Mutations in a nanobody designed against Nisaea LptE

An arginine on a β-strand stood out at the binding site of the target, the LPS assembly lipoprotein LptE from Nisaea. It met both charged and nonpolar side chains of the starting binder, a 119-residue nanobody. All structures, and all verdicts on whether binding rose, fell or held, were computed rather than measured.

Target sequence: MIKISPIPDRAGQLLRNSLRDKLTPRGVPSQPRYRLDIGLNETRTNLVILKDATSTYSKLRMVATFALVDLQTGKPVQRGQSESTTTFNRVDSDFADLAAEKDARRRAADEISEDIRLRLGLYFNRLRGT

Starting nanobody sequence: QVKLQESGGGLVQPGGSLRLSCASSVPISGILIMGWYRQAPGKQRELVAGIFISGNTYYADSVKGRFTISRDDAKNTVFLQMNSLTTEDTAVYYCNAEVFPNLVQYDYWGQGTQVTVSS

Numbering is sequential along each chain rather than by an antibody scheme. The arginine, target Arg79, contacted binder Leu32 in CDR1 and Glu98 and Phe100 in CDR3, while CDR2 gathered around target Asp37. Each candidate was made from and compared with the baseline, the best design up to that point.

The predicted effect of Phe100Asp in CDR3 was a large drop in target engagement. The phenylalanine had rested on target Arg79, Gly80 and Gln81, and the variant could not be docked reliably. A small carboxylate presumably could not replace a ring covering this stretch of strand, even with an arginine nearby.

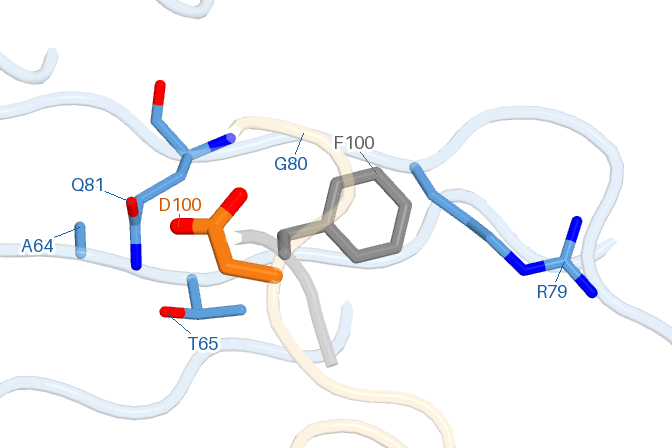
Phe100Asp overlaid on the baseline pose near target Arg79, Gly80 and Gln81, with the old side chain gray, the new one orange and target residues blue. Dashes in these pictures mark polar contacts in a single prediction; the description keeps to bonds found in a majority of the models.

The Ile53Tyr variant, altered in CDR2, was predicted to bind far worse. Isoleucine had lain against target Ile38 and Gly39, whereas tyrosine gave no dependable model of the complex. Glycine lets a partner approach the backbone closely, which may have left too little room for a long ring.

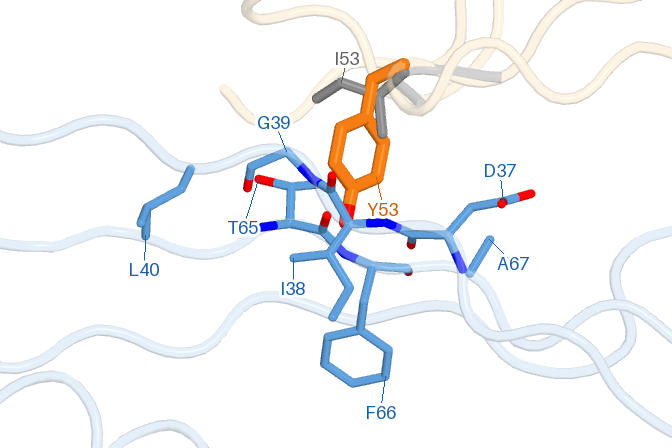
Ile53Tyr overlaid on the baseline pose near target Ile38 and Gly39.

With Asn102Ser in CDR3, affinity was expected to fall. The asparagine had only grazed target Gln81, yet the variant's placement became uncertain. So faint a contact did not explain the loss.

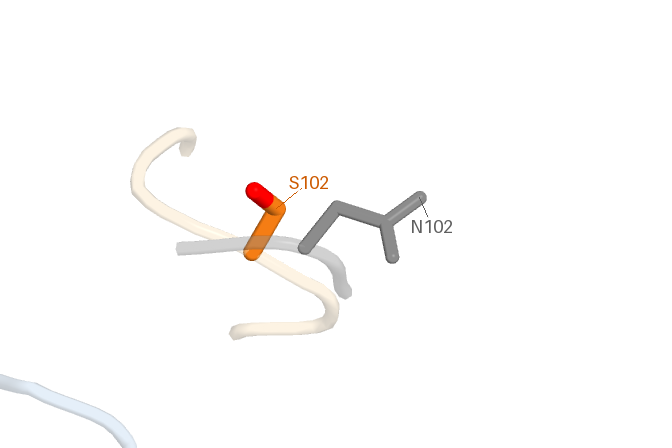
Asn102Ser, with no target residue near enough to draw.

Ile28Val in CDR1 and Leu103Arg in CDR3 together produced a large predicted gain in engagement, and both entered the baseline. Neither residue at position 28 made lasting contact with the target. Leu103 had leaned on target Gln81, whereas arginine hydrogen-bonded to that residue's backbone and formed a salt bridge with target Asp115, despite the like charge of target Arg119 nearby. These polar bonds offered a plausible explanation, but the two mutations were never separated.

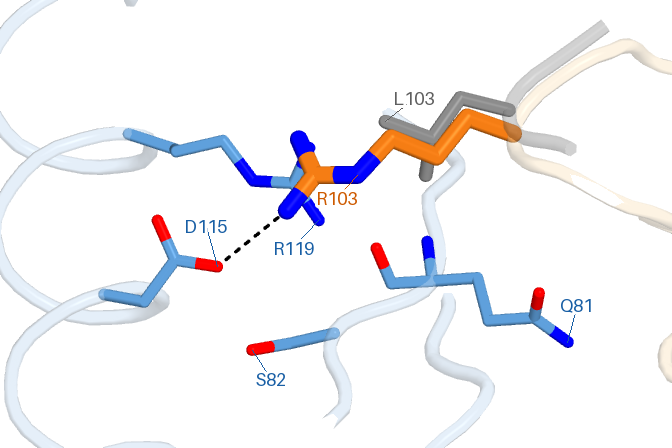
Leu103Arg with target Gln81, Asp115 and Arg119.

The Phe52Trp variant, in CDR2, bound far worse in the prediction. Tryptophan touched the same target residues as phenylalanine, namely Asp37, Ala67, Val69 and Pro76, but binder Ile33 lost its contact with Pro76. The larger ring may have disturbed neighbouring packing without reaching any new partner.

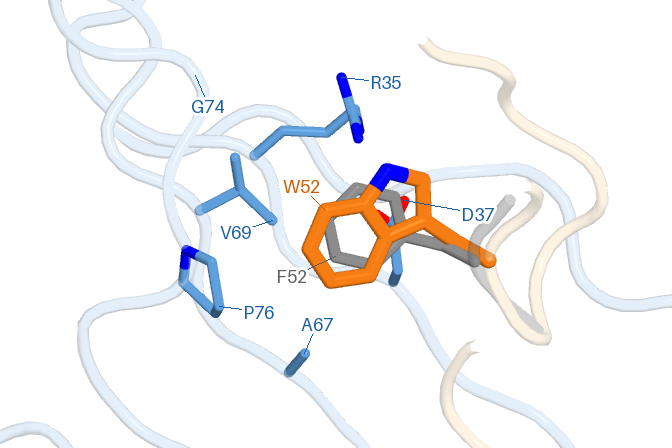
Phe52Trp with target Asp37, Ala67, Val69 and Pro76.

When the binder carried Asn56Tyr in CDR2, its modelled affinity fell. Asparagine had hydrogen-bonded to target Ser5 and Asp37 while resting on Arg35, and tyrosine kept only the Arg35 contact. The short amide was apparently better placed to link the two polar groups.

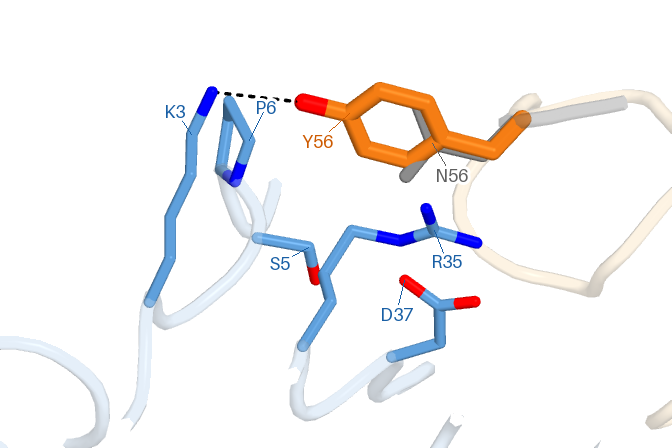
Asn56Tyr with target Ser5, Arg35 and Asp37.

The computed effect of Tyr58Asn in CDR2 was a large improvement, and the mutation was carried forward. Tyrosine had only brushed target Gly74 in the baseline, whereas asparagine hydrogen-bonded to its backbone. Binder Arg103 also gained a main-chain hydrogen bond to target Gln81. An exposed glycine backbone probably offered more to a compact amide than to a bulky ring.

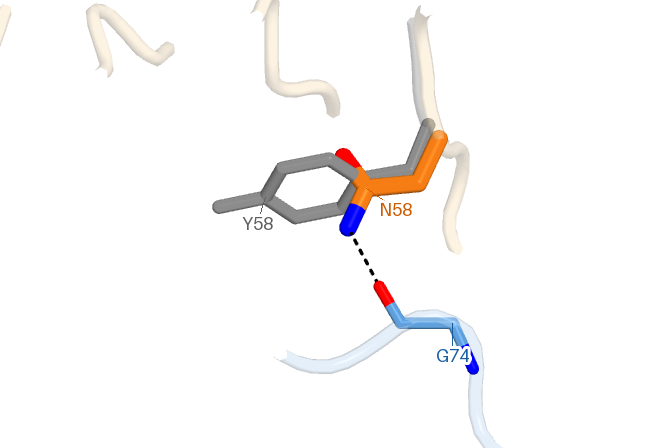
Tyr58Asn with target Gly74.

The Phe52Thr variant was predicted to bind about as well as the baseline and was not adopted. Threonine gave up the ring's contacts with target Val69 and Pro76 but stayed against Asp37 and hydrogen-bonded to it. Binder Ser54 switched its hydrogen bond from Asp37 to the backbone of target Ile38, and binder Asn58 lost its bond to Gly74. Gains and losses seemed to cancel, suggesting that a ring was not essential here.

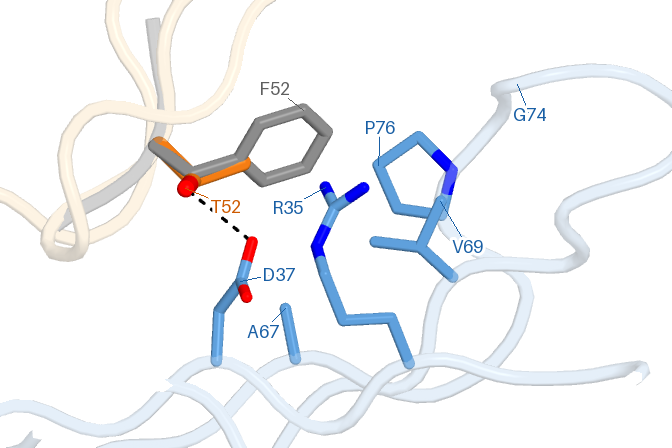
Phe52Thr with target Asp37, Val69 and Pro76.

With Glu98Tyr in CDR3, expected affinity fell steeply. Glutamate had formed a salt bridge with target Arg79, against which tyrosine merely packed. Contact without an opposite charge appeared to be a poor substitute.

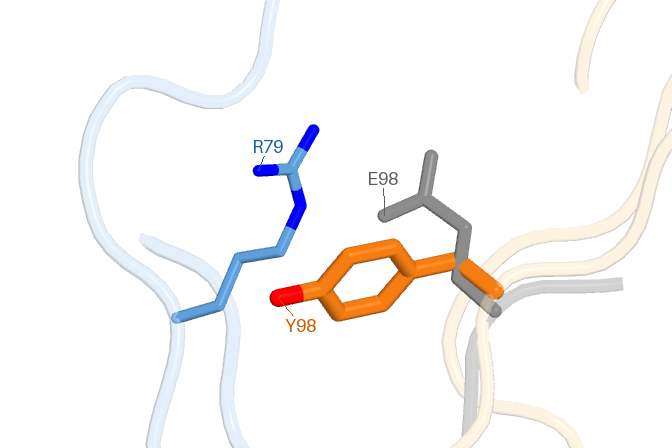
Glu98Tyr with target Arg79.

Phe52Tyr reduced predicted engagement. Tyrosine retained the contacts with target Asp37, Val69 and Pro76 and also touched Ala67. In CDR3, however, Phe100 lost contact with target Thr65, and Arg103 lost its main-chain bond to target Gln81. As with tryptophan, enlarging this side chain may have shifted the binder at a cost to contacts elsewhere.

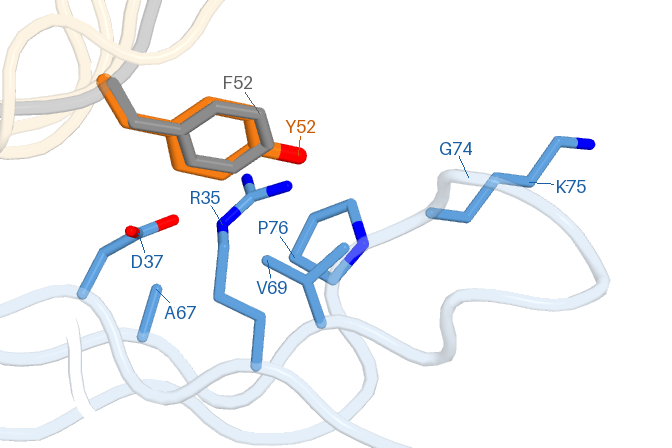
Phe52Tyr with target Asp37, Ala67, Val69 and Pro76.

The variant combining Leu32Tyr in CDR1 with Ser54Glu in CDR2 was computed to bind far worse. Leucine had nestled against target Thr65, Phe66, Ala67 and Arg79, and serine had hydrogen-bonded to target Asp37. No reliable binding arrangement emerged for the variant. Crowding by tyrosine or repulsion between glutamate and Asp37 could have been responsible, but neither was tested alone.

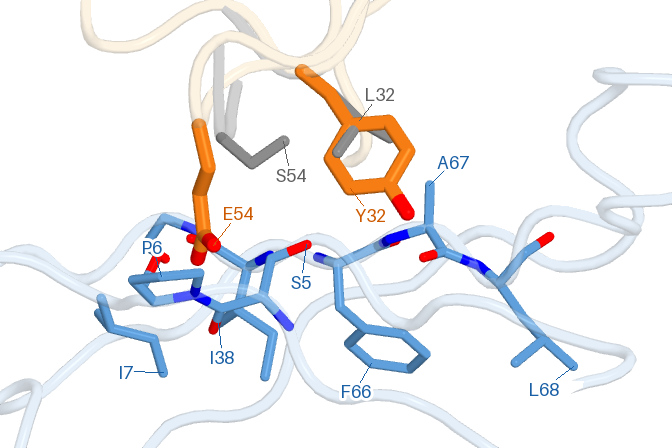
Leu32Tyr and Ser54Glu overlaid on the baseline pose near target Ile38, Gly39, Phe66 and Ala67.

Given Pro101Arg in CDR3, the binder's predicted affinity rose, and this candidate became the baseline. Proline and arginine alike only skimmed target Gln81, and binder Phe100 lost a main-chain hydrogen bond to that residue. The contacts therefore did not account for the gain, although removing a proline could have altered the shapes available to the loop.

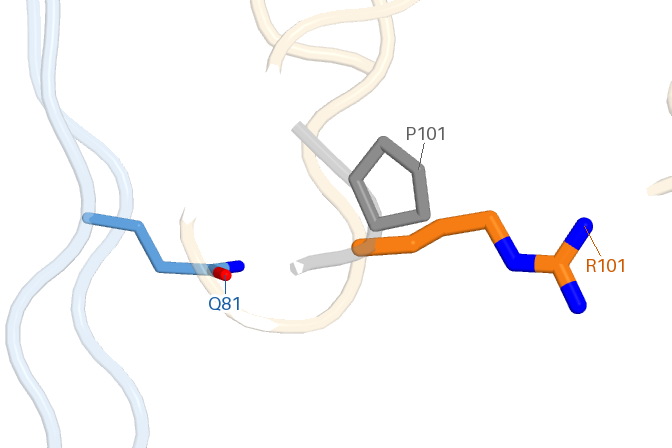
Pro101Arg with target Gln81.

The joint effect of Phe52Trp and Ser54Tyr in CDR2 was a large reduction in modelled engagement. Phenylalanine had covered target Asp37, Ala67, Val69 and Pro76, with serine bonded to Asp37, but the variant could not be positioned with confidence. Two bulkier residues may have overfilled this region. Since tryptophan alone had already fared badly, the contribution of tyrosine remained unknown.

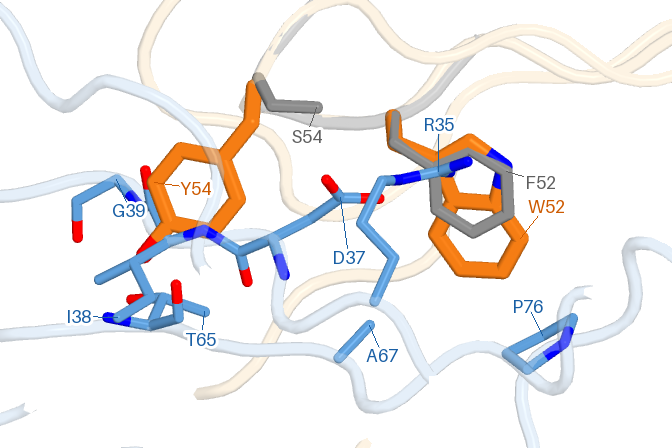
Phe52Trp and Ser54Tyr overlaid on the baseline pose near target Asp37, Ile38, Ala67 and Pro76.

The Glu98Tyr variant, now built on the baseline containing Arg101, was predicted to bind far worse. Simple packing again replaced the salt bridge to target Arg79. The same result in two backgrounds supported a role for the negative charge.

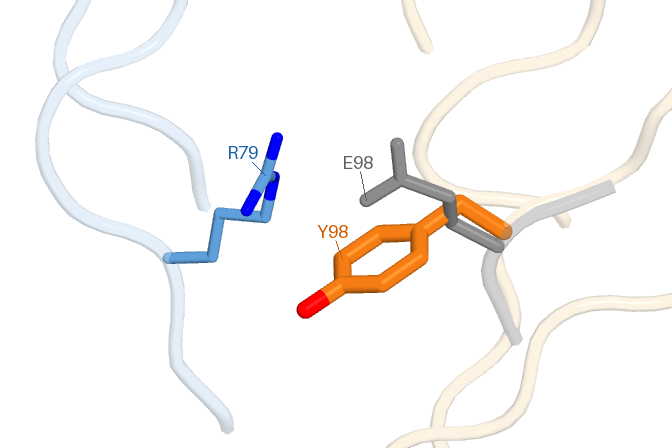
Glu98Tyr in the updated baseline, with target Arg79.

When the binder carried both Phe52Ile and Arg103Tyr, its expected affinity fell. Isoleucine touched only target Asp37, giving up Ala67, Val69 and Pro76. Tyr103 kept the main-chain bond to target Gln81, removed the like-charge pairing with Arg119, lay along Gln81, Ser82 and Glu83, and hydrogen-bonded to the Glu83 backbone. Meanwhile binder Leu32 lost target Ala67, and binder Asn58 lost its bond to Gly74. The losses around CDR1 and CDR2 may have outweighed the new CDR3 contacts, though neither mutation could be blamed individually.

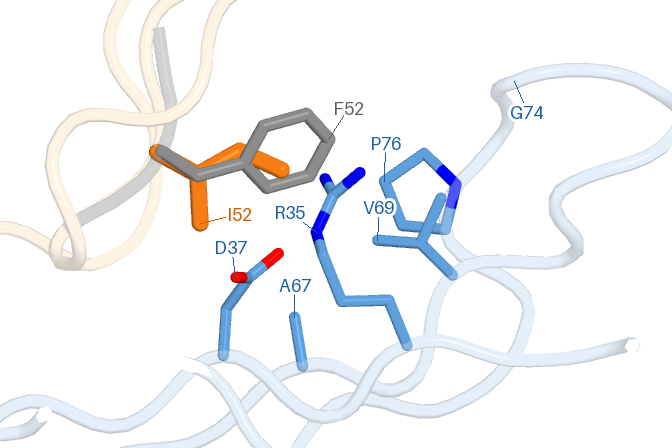
Phe52Ile with target Asp37, Ala67, Val69 and Pro76.

Leu32Trp in CDR1 together with Asn102Asp in CDR3 sharply reduced predicted engagement, and no trustworthy model of the complex was obtained. Leucine had fitted against target Thr65, Phe66, Ala67 and Arg79, while asparagine had only lightly touched target Arg61 and Gln81. Tryptophan may have been too large, but the earlier serine variant suggested that position 102 was also sensitive, so the cause stayed open.

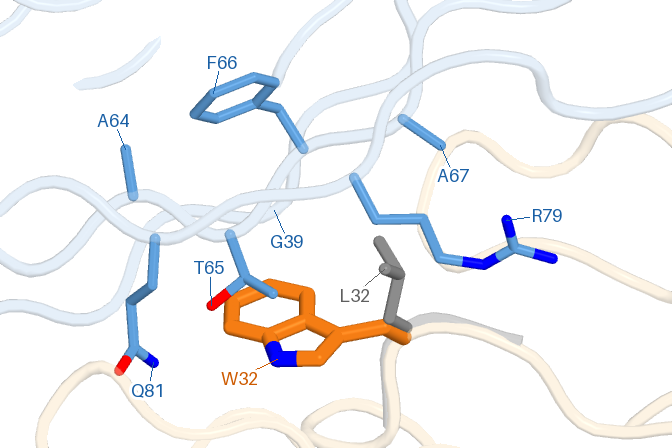
Leu32Trp overlaid on the baseline pose near target Thr65, Phe66, Ala67 and Arg79.

The best design overall carried Ile28Val, Tyr58Asn, Pro101Arg and Leu103Arg. It was predicted to bind far better than the starting nanobody, and its interface was modelled with confidence. Arg103 retained its main-chain bond to target Gln81 and remained close to Arg119, but the earlier salt bridge to Asp115 was absent.

Final nanobody sequence: QVKLQESGGGLVQPGGSLRLSCASSVPVSGILIMGWYRQAPGKQRELVAGIFISGNTNYADSVKGRFTISRDDAKNTVFLQMNSLTTEDTAVYYCNAEVFRNRVQYDYWGQGTQVTVSS

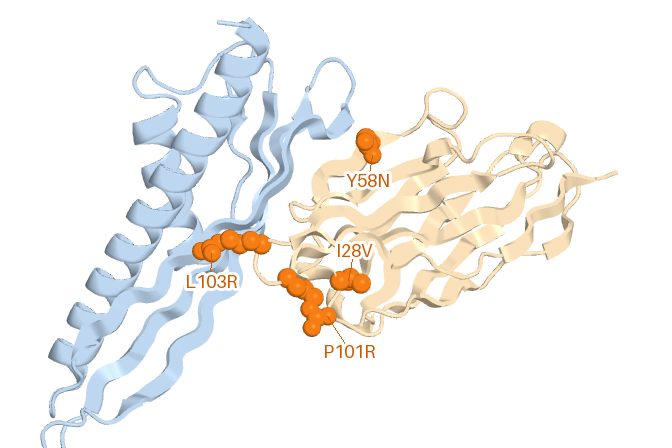
The final complex, with the target pale blue, the binder pale orange and side chains that differ from the start as orange spheres.

Overall, the predictions favored a binder that met target Arg79 with an acidic side chain at position 98 and covered target Arg79 to Gln81 with an aromatic ring at 100. They favored short polar residues in CDR2, with Ser54 and Asn56 bonding to target Asp37 and Asn58 to the Gly74 backbone. Moderately sized aliphatic residues supplied the packing, with Leu32 on target Thr65 to Ala67, Ile33 on Pro76, and Ile53 on Ile38 and Gly39. Position 52 accepted phenylalanine for packing or threonine for hydrogen bonding. In CDR3, the preferred design kept Asn102 between arginines at 101 and 103, although the benefit of Arg101 was unexplained and that of Arg103 was never isolated.

The predictions argued against losing the charge at 98, replacing the ring at 100 with aspartate, enlarging Phe52, or placing tyrosine at 53, 56 or 58. Larger residues at 32 and 54 also looked unfavorable, but they were seen only alongside other mutations.